# Edits to a minibinder against a RAMA domain-containing protein

The target was a RAMA domain-containing protein from Planctomycetota, possibly a single domain of it.

Target sequence: MTTTDLLKRLEDRPFKPFRLHLSDGSRLDVTNAGMFVVGEDSAVLPSVWATDDEGRRYAKHWRTIALAHVVQFGDIDETVEGKRRKRK

Starting binder sequence: SNPENEEAKRVIKEIMKQLNELSKKNPSPIVDYLKKKLRKLKELFDGNDDEVYISDDDDDDDEEYITFRNRMIMIKRIYRQLREIVRRSQ

Co-folded model of the target and the binder:
């Protein structure tokens, strides 16, 4: 998977959240393009969110991932067990 | 007024200068992306330094915001990517 494919997805307007599937079977969701930083070989994104005293969410911890470990990315499947129909 | 913001803006200017020079030598989508990302980050420092707004264009979850520390993490990551691109483009 190449950096170019990620950049094309990040350029979508409006931004559409997407899911990264890693080689170990884990998944990471990119829901905020403003906090996702992509490079040639790696990307960094929030891994842990927290809430401050005013009820606002912020990125508490960040995770760096190697793009070589990203096997695919795609839309977030909003269906509960994959059976949910999107309303047309 | 805020010396941490002024230092961050100085750092951003330096990184942007290097990105512009790199873009002239080796135009690429990743360099263009990093420049756009850094430009958006700079806007957060030009305004109120504790802006509670999500910088994502289509971000409608108004409870998320980019703290000063979050912004610095992204700046540092952008710089590392710039350095890596320069190193590989030799």
């Amino acid at each position: 998977m190449t950096t170019t494919d990620l950049l094309k997805r990040l350029e979508d307007r409006p931004f559409k959240p997407f899911r990264l599937h890693l080689s170990d079977g884990s998944r990471l969701d990119v829901t905020n393009a403003g906090m996702f930083v992509v490079g040639e070989d790696s990307a960094v994104l929030p891994s842990v969110w927290a809430t401050d005293d005013e009820g606002r969410r912020y990125a508490k911890h960040w995770r760096t991932i190697a793009l070589a470990h990203v096997v695919q990315f795609g839309d977030i499947d909003e269906t509960v067990e994959g059976k949910r129909r999107k309303r047309k | 007024s805020n010396p941490e913001n002024e230092e961050a803006k100085r750092v951003i200017k330096e990184i942007m200068k290097q990105l512009n020079e790199l873009s002239k030598k080796n135009p690429s989508p990743i360099v263009d992306y990093l420049k756009k990302k850094l430009r958006k980050l700079k806007e957060l420092f030009d305004g109120n330094d504790d802006e509670v707004y999500i910088s994502d264009d289509d971000d409608d979850d108004d409870e998320e915001y980019i703290t000063f520390r979050n912004r610095m993490i992204m700046i540092k990551r952008i710089y590392r990517q710039l350095r890596e691109i320069v190193r590989r483009s030799q």

All structures and changes in binding described here were predicted by computation, and none was checked by experiment.

## Round 1: I78K/E84I

I78K/E84I scored far below the starting design. In the binder's third helix, I78 had grazed target V37, while E84 sat near the like-charged target D41. The variant could not be placed reliably on the target. A charged lysine beside a hydrophobic surface may have been costly, although either edit could have been responsible.

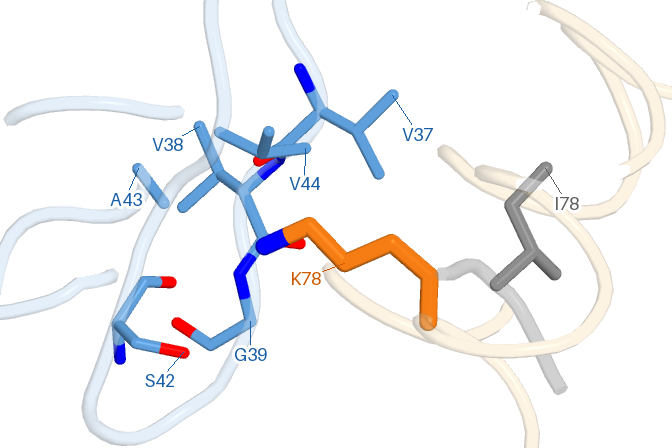
I78K laid onto the earlier pose near target V37 and V44, with the old side chain gray, the new one orange and target residues blue. Each close-up shows one of several predicted models, with close polar atoms joined by dashes; the discussion ignores those that don't recur across predictions.

## Round 2: Y33R/D59R

Y33R/D59R scored level with the start and was not kept. Y33, in the second helix, had packed against target L7, L10 and V38 and hydrogen-bonded to the backbone of F36 and V38. Arginine kept the L10 and F36 contacts, adding a backbone bond to target A33 and a salt bridge to E11, which perhaps offset the lost packing. Binder loop position 59 made no lasting contact in either form.

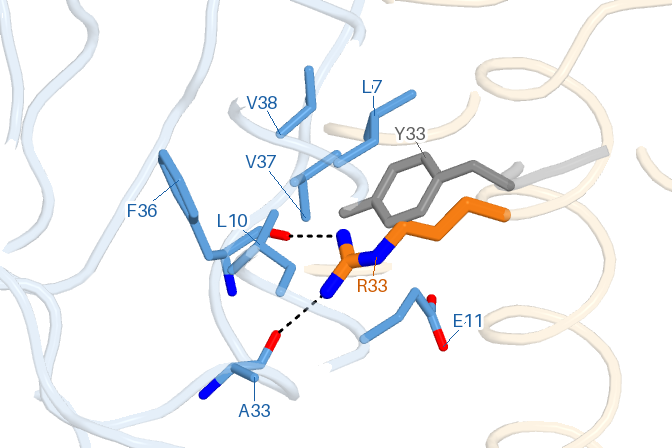
Y33R with target L7, L10, E11, F36 and V38.

## Round 3: D57N/I66T

The loop edits D57N/I66T left the score essentially unchanged and were set aside. Binder position 57 stayed clear of the target, and threonine gave up the packing of I66 against target M35. That hydrophobic contact seemed dispensable, though new packing by binder Y65 and R69 may have compensated.

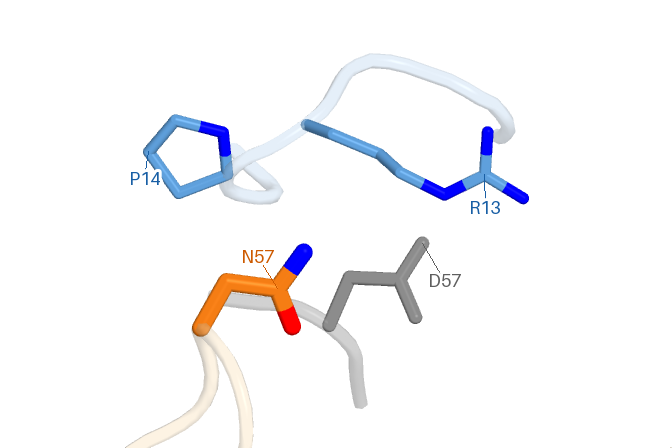
D57N near target R13 and P14, with the old binder laid onto the new pose.

## Round 4: M74F/E84L

M74F/E84L scored below the start. In the third helix, phenylalanine preserved methionine's contacts with target M35, V37 and W62 and also reached G34. Leucine removed the charge near target D41 but only brushed S42. Binder E64 and Y65 lost hydrogen bonds elsewhere, so the rigid ring may have disturbed the surrounding fit.

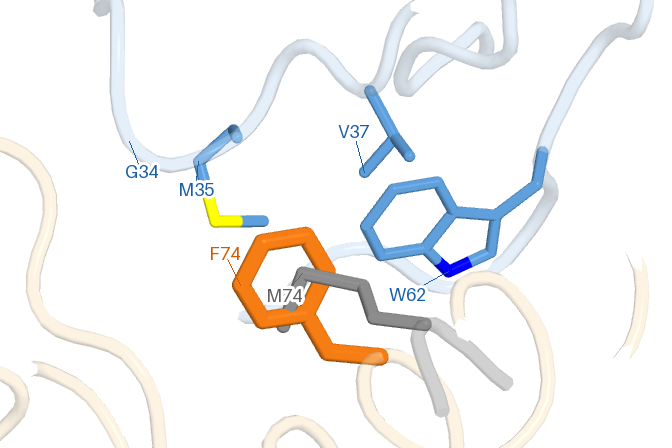
M74F among target G34, M35, V37 and W62.

## Round 5: I30R/D56S

With I30R/D56S, the design fell far below the start. No dependable pose emerged. I30, in the second helix, had rested against target L7, G39 and E40, where a long, charged arginine may have been hard to accommodate. The loop edit D56S could also have contributed.

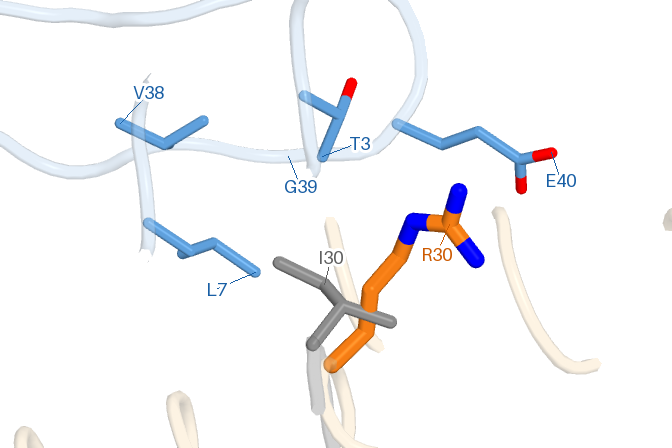
I30R beside target T3, L7, G39 and E40.

## Round 6: Y33F/N70Y

Y33F/N70Y also scored far below the start. Its position on the target was uncertain. Phenylalanine lacked the hydroxyl with which Y33 could bond to the target backbone. Tyrosine put a large ring in the third helix, where N70 had bonded to the backbone of target A59 and packed against W62. Lost bonding and crowding were both plausible causes.

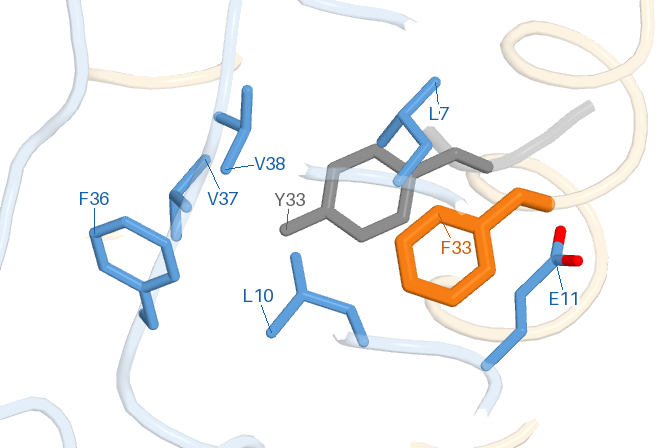
Y33F laid onto the earlier pose near target L7, L10, F36 and V38.

## Round 7: I30V/I73L

I30V/I73L scored above the start and became the best design so far. The smaller valine left target L7 but stayed against G39 and E40. Leucine, in the third helix, added target A59 to the existing W62 contact. The binder shifted, and its S28 gained a hydrogen bond to target E40, suggesting that modest changes in hydrophobic shape had improved the seating.

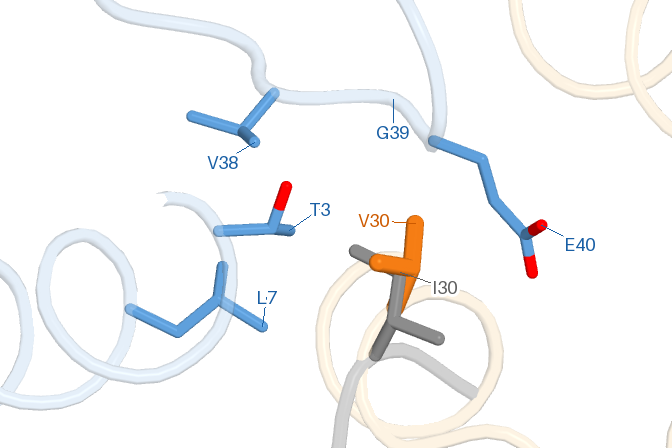
I30V beside target T3, L7, G39 and E40.

## Round 8: L34F/R77L

L34F/R77L scored below the best design so far. In the second helix, phenylalanine reached target G39, whereas L34 had skimmed V37 and V38. In the third, leucine kept arginine's contact with target V44 and exchanged W62 for V37. The pose moved and the bond from binder S28 disappeared. Greater hydrophobicity alone was apparently insufficient.

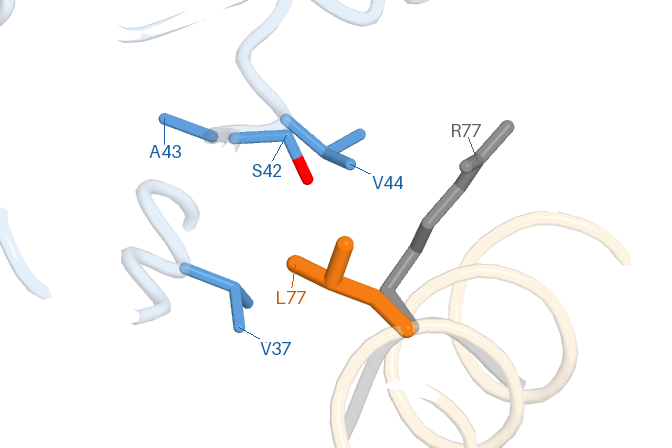
R77L near target V37 and V44, with the old binder laid onto the new pose.

## Round 9: T67H/R69F

T67H/R69F scored far below the best design so far. Histidine, in the loop, retained threonine's packing on target R56 and added contacts with D52 and Y58. Phenylalanine, in the third helix, met target Y58 as arginine had. Binder N70 lost a bond to the backbone of target R57, but the contacts scarcely explained so large a drop.

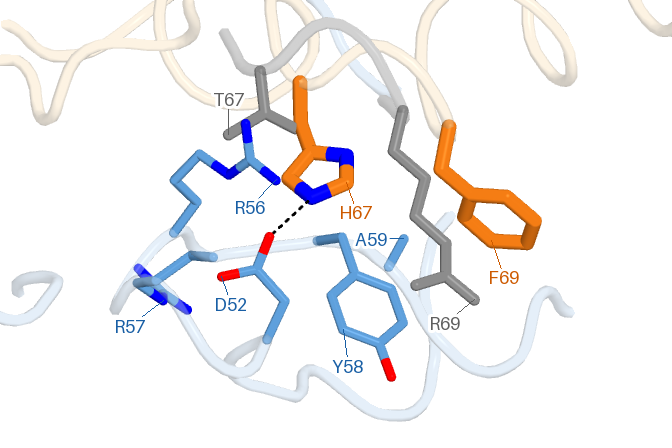
T67H and R69F with target D52, R56 and Y58.

## Round 10: R69K/I78K

R69K/I78K came in far below the best design so far. The model found no convincing placement. Lysine preserved the charge of R69, which had lain against target Y58, but again replaced the hydrophobic I78 near target V37. The parallel with round 1 cast suspicion on I78K, although it was never tested alone.

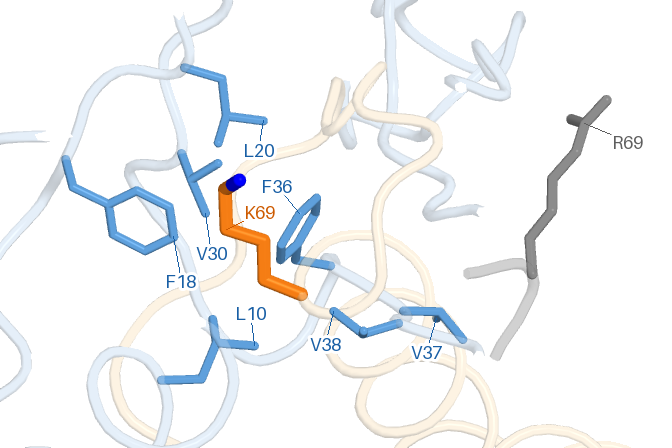
R69K laid onto the earlier pose, with target residues including L10, F36, V37 and V38.

## Round 11: N70D/R83N

N70D/R83N scored above the best design so far and replaced it. N70 had packed on target M35 and Y58 and bonded to the backbone of R57 and A59. Aspartate instead packed against and hydrogen-bonded to target W62, whose indole NH suits a carboxylate partner. The pose shifted, bringing binder E51 to target R56 and binder I54 to target N32. Binder position 83 had no stable target contact, making N70D the likelier, though unproven, contributor.

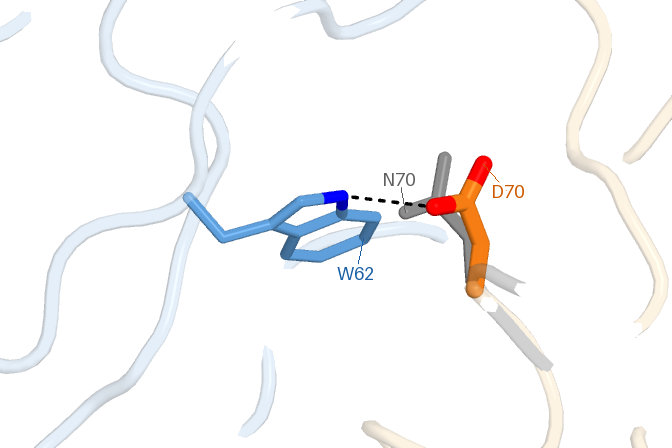
N70D beside target W62, with the old binder laid onto the new pose.

## Round 12: E64D/R77F

E64D/R77F scored above the round 11 design and was carried forward. The shorter loop aspartate kept its hydrogen bond to target N32, packing on W49 and salt bridge to R57, losing the bridge to R87. Phenylalanine gave up arginine's hydrogen bond to target T64 but spread across V37, S42, A43 and V44. A broad ring may have covered this patch better than either arginine or leucine.

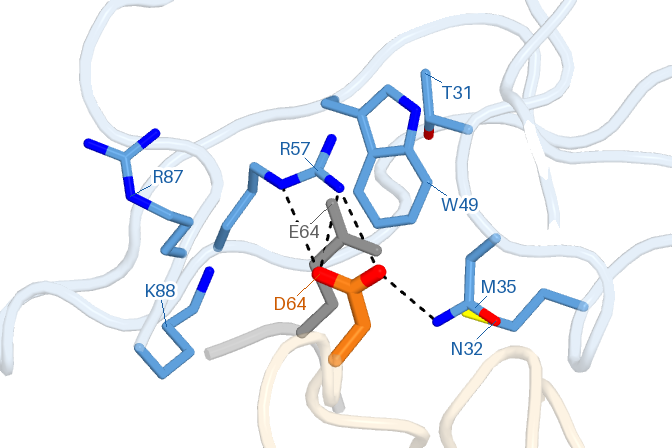
E64D with target N32, W49, R57 and R87.

## Round 13: Y33H/K37Q

Y33H/K37Q scored about even with the best design so far and was not adopted. Histidine retained much of tyrosine's packing and its bond to the backbone of target V38, but lost L10 and F36. Glutamine, also in the second helix, kept lysine's bonds to the backbone of target A33 and F36, though not G34. Both could donate hydrogen bonds, which probably explained the tolerance.

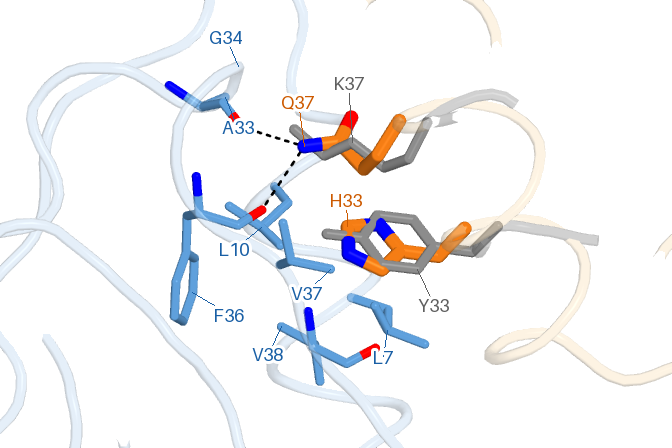
Y33H and K37Q with target L7, L10, A33, F36 and V38.

## Round 14: I85L/R88K

The score held steady with I85L/R88K, so neither edit was retained. Near the end of the third helix, leucine packed on target E40 just as isoleucine had. Lysine kept arginine's salt bridge to target D41 and lost the one to E40, at no evident cost.

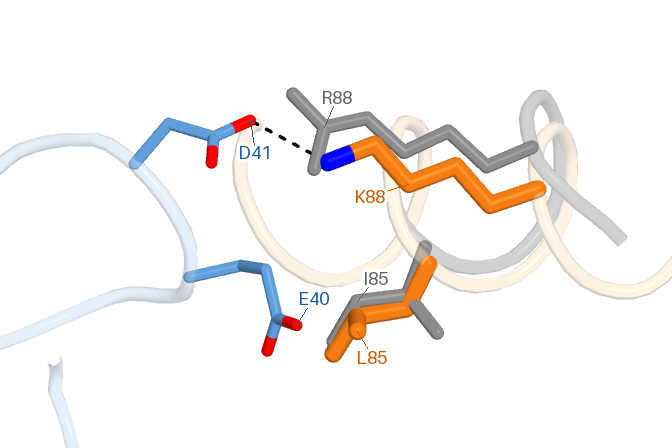
I85L and R88K beside target E40 and D41.

## Round 15: D62G/D64N

D62G/D64N scored below the best design so far. Both edits removed negative charge from the loop. Glycine lost a faint contact with target N32, while asparagine stayed on target W49 but lost the N32 hydrogen bond and R57 salt bridge. Position 64 therefore seemed to prefer an acid, though glycine might also have loosened the loop.

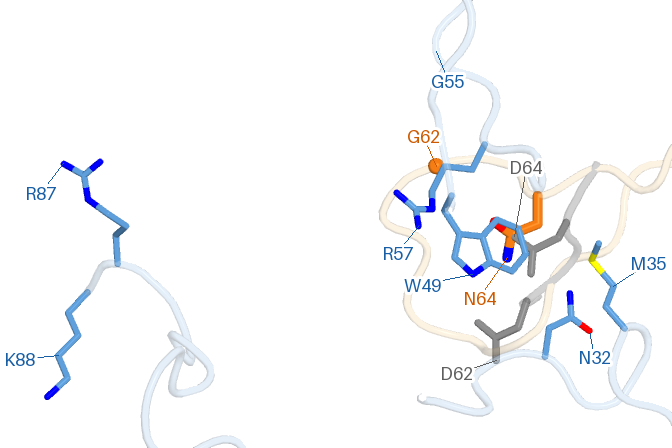
D62G and D64N near target N32, W49 and R57.

## Round 16: I85L/V86I

I85L/V86I made no clear difference to the score and was dropped. Leucine again rested on target E40, and binder position 86 remained out of contact. These conservative changes in the third helix appeared to matter little.

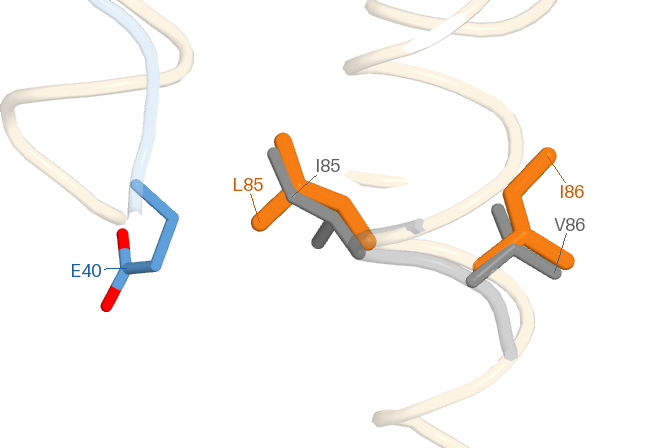
I85L and V86I near target E40.

## Round 17: K37L/D70I

K37L/D70I scored far below the best design so far. Leucine packed on target G34 and V37 but could not reproduce lysine's bonds to the backbone. Isoleucine touched target W62 without aspartate's hydrogen bond. Covering these polar groups without supplying partners probably cost more than the packing returned.

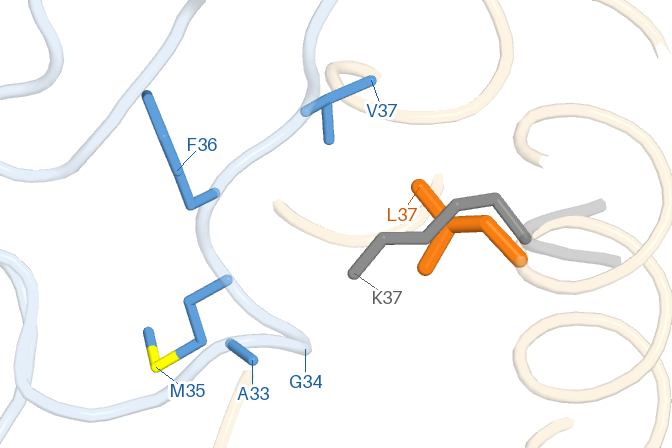
K37L against target A33, G34, F36 and V37.

## Round 18: I54N/F77Q

I54N/F77Q landed below the best design so far. In the loop, I54 had packed on target G34 and M35 and made a backbone hydrogen bond to N32; asparagine held none of these. Glutamine still touched target V37 and V44 and bonded to S42, but lost A43. Both sites appeared to favor hydrophobic cover, although their effects could not be separated.

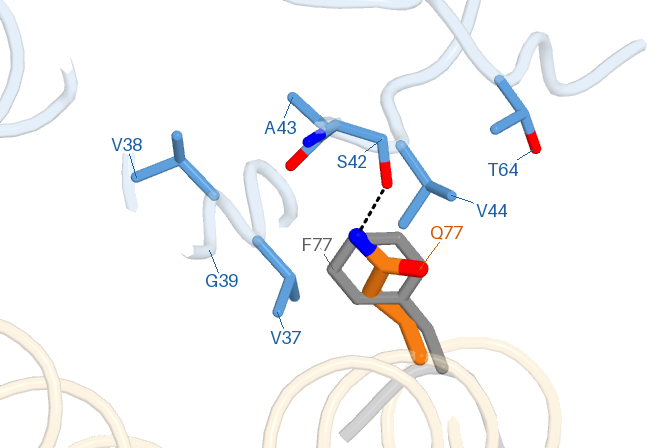
F77Q with target V37, S42, A43 and V44.

## Round 19: Y65F/R88E

Y65F/R88E scored on a par with the best design so far and was not kept. The loop phenylalanine lost tyrosine's packing on target R56 and only skimmed M35, R57 and Y58. Glutamate replaced the salt bridges to target E40 and D41 with like-charge neighbors. That even this reversal was tolerated suggested that those bridges contributed little.

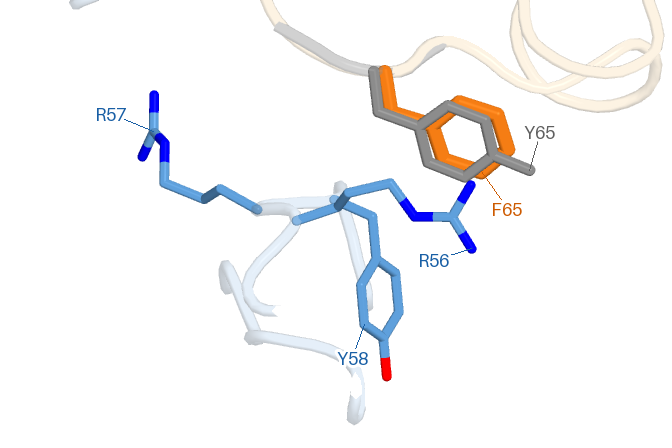
Y65F near target R56, R57 and Y58.

## The final design

The round 12 design was the best overall. It carried I30V/E64D/N70D/I73L/R77F/R83N, scored far above the start and had a confidently predicted interface.

Final binder sequence: SNPENEEAKRVIKEIMKQLNELSKKNPSPVVDYLKKKLRKLKELFDGNDDEVYISDDDDDDDEDYITFRDRMLMIKFIYRQLNEIVRRSQ

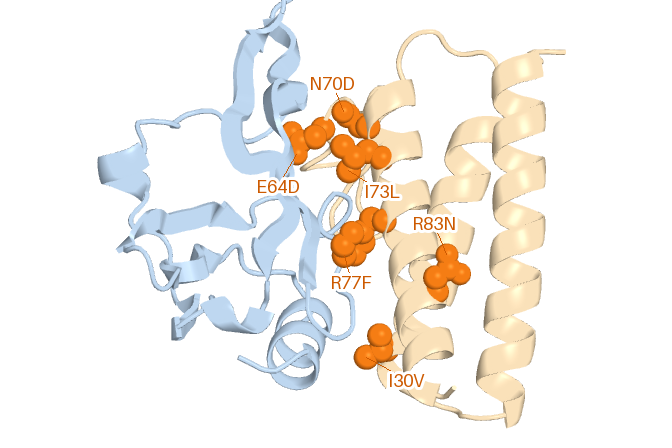
The final complex, with the target pale blue, the binder pale orange and side chains that differ from the start as orange spheres.

## What the target wants from a binder

Because edits came in pairs, preferences at single positions remained inferences. The predictions favored hydrophobic cover over target M35, V37, V44 and W62, supplied by binder L73, M74, F77 and I78, with I54 joining from the loop. Position 77 did best with an aromatic ring, and position 30 with a compact valine against target G39 and E40.

Around this surface, the predictions favored well-placed polar groups: hydrogen-bond donors at binder positions 33 and 37 for the target backbone from A33 to V38, aspartate at 70 for target W62, and an acid at 64 for target N32 and R57. Binder positions 85 and 88 tolerated the substitutions tried.

The predictions argued against lysine at binder position 78, arginine at 30, bulky rings at 70 or 74, and nonpolar replacements for the hydrogen-bonding side chains at 33, 37 and 70. Replacing binder R69, or making E84 hydrophobic, also appeared only in designs that scored lower.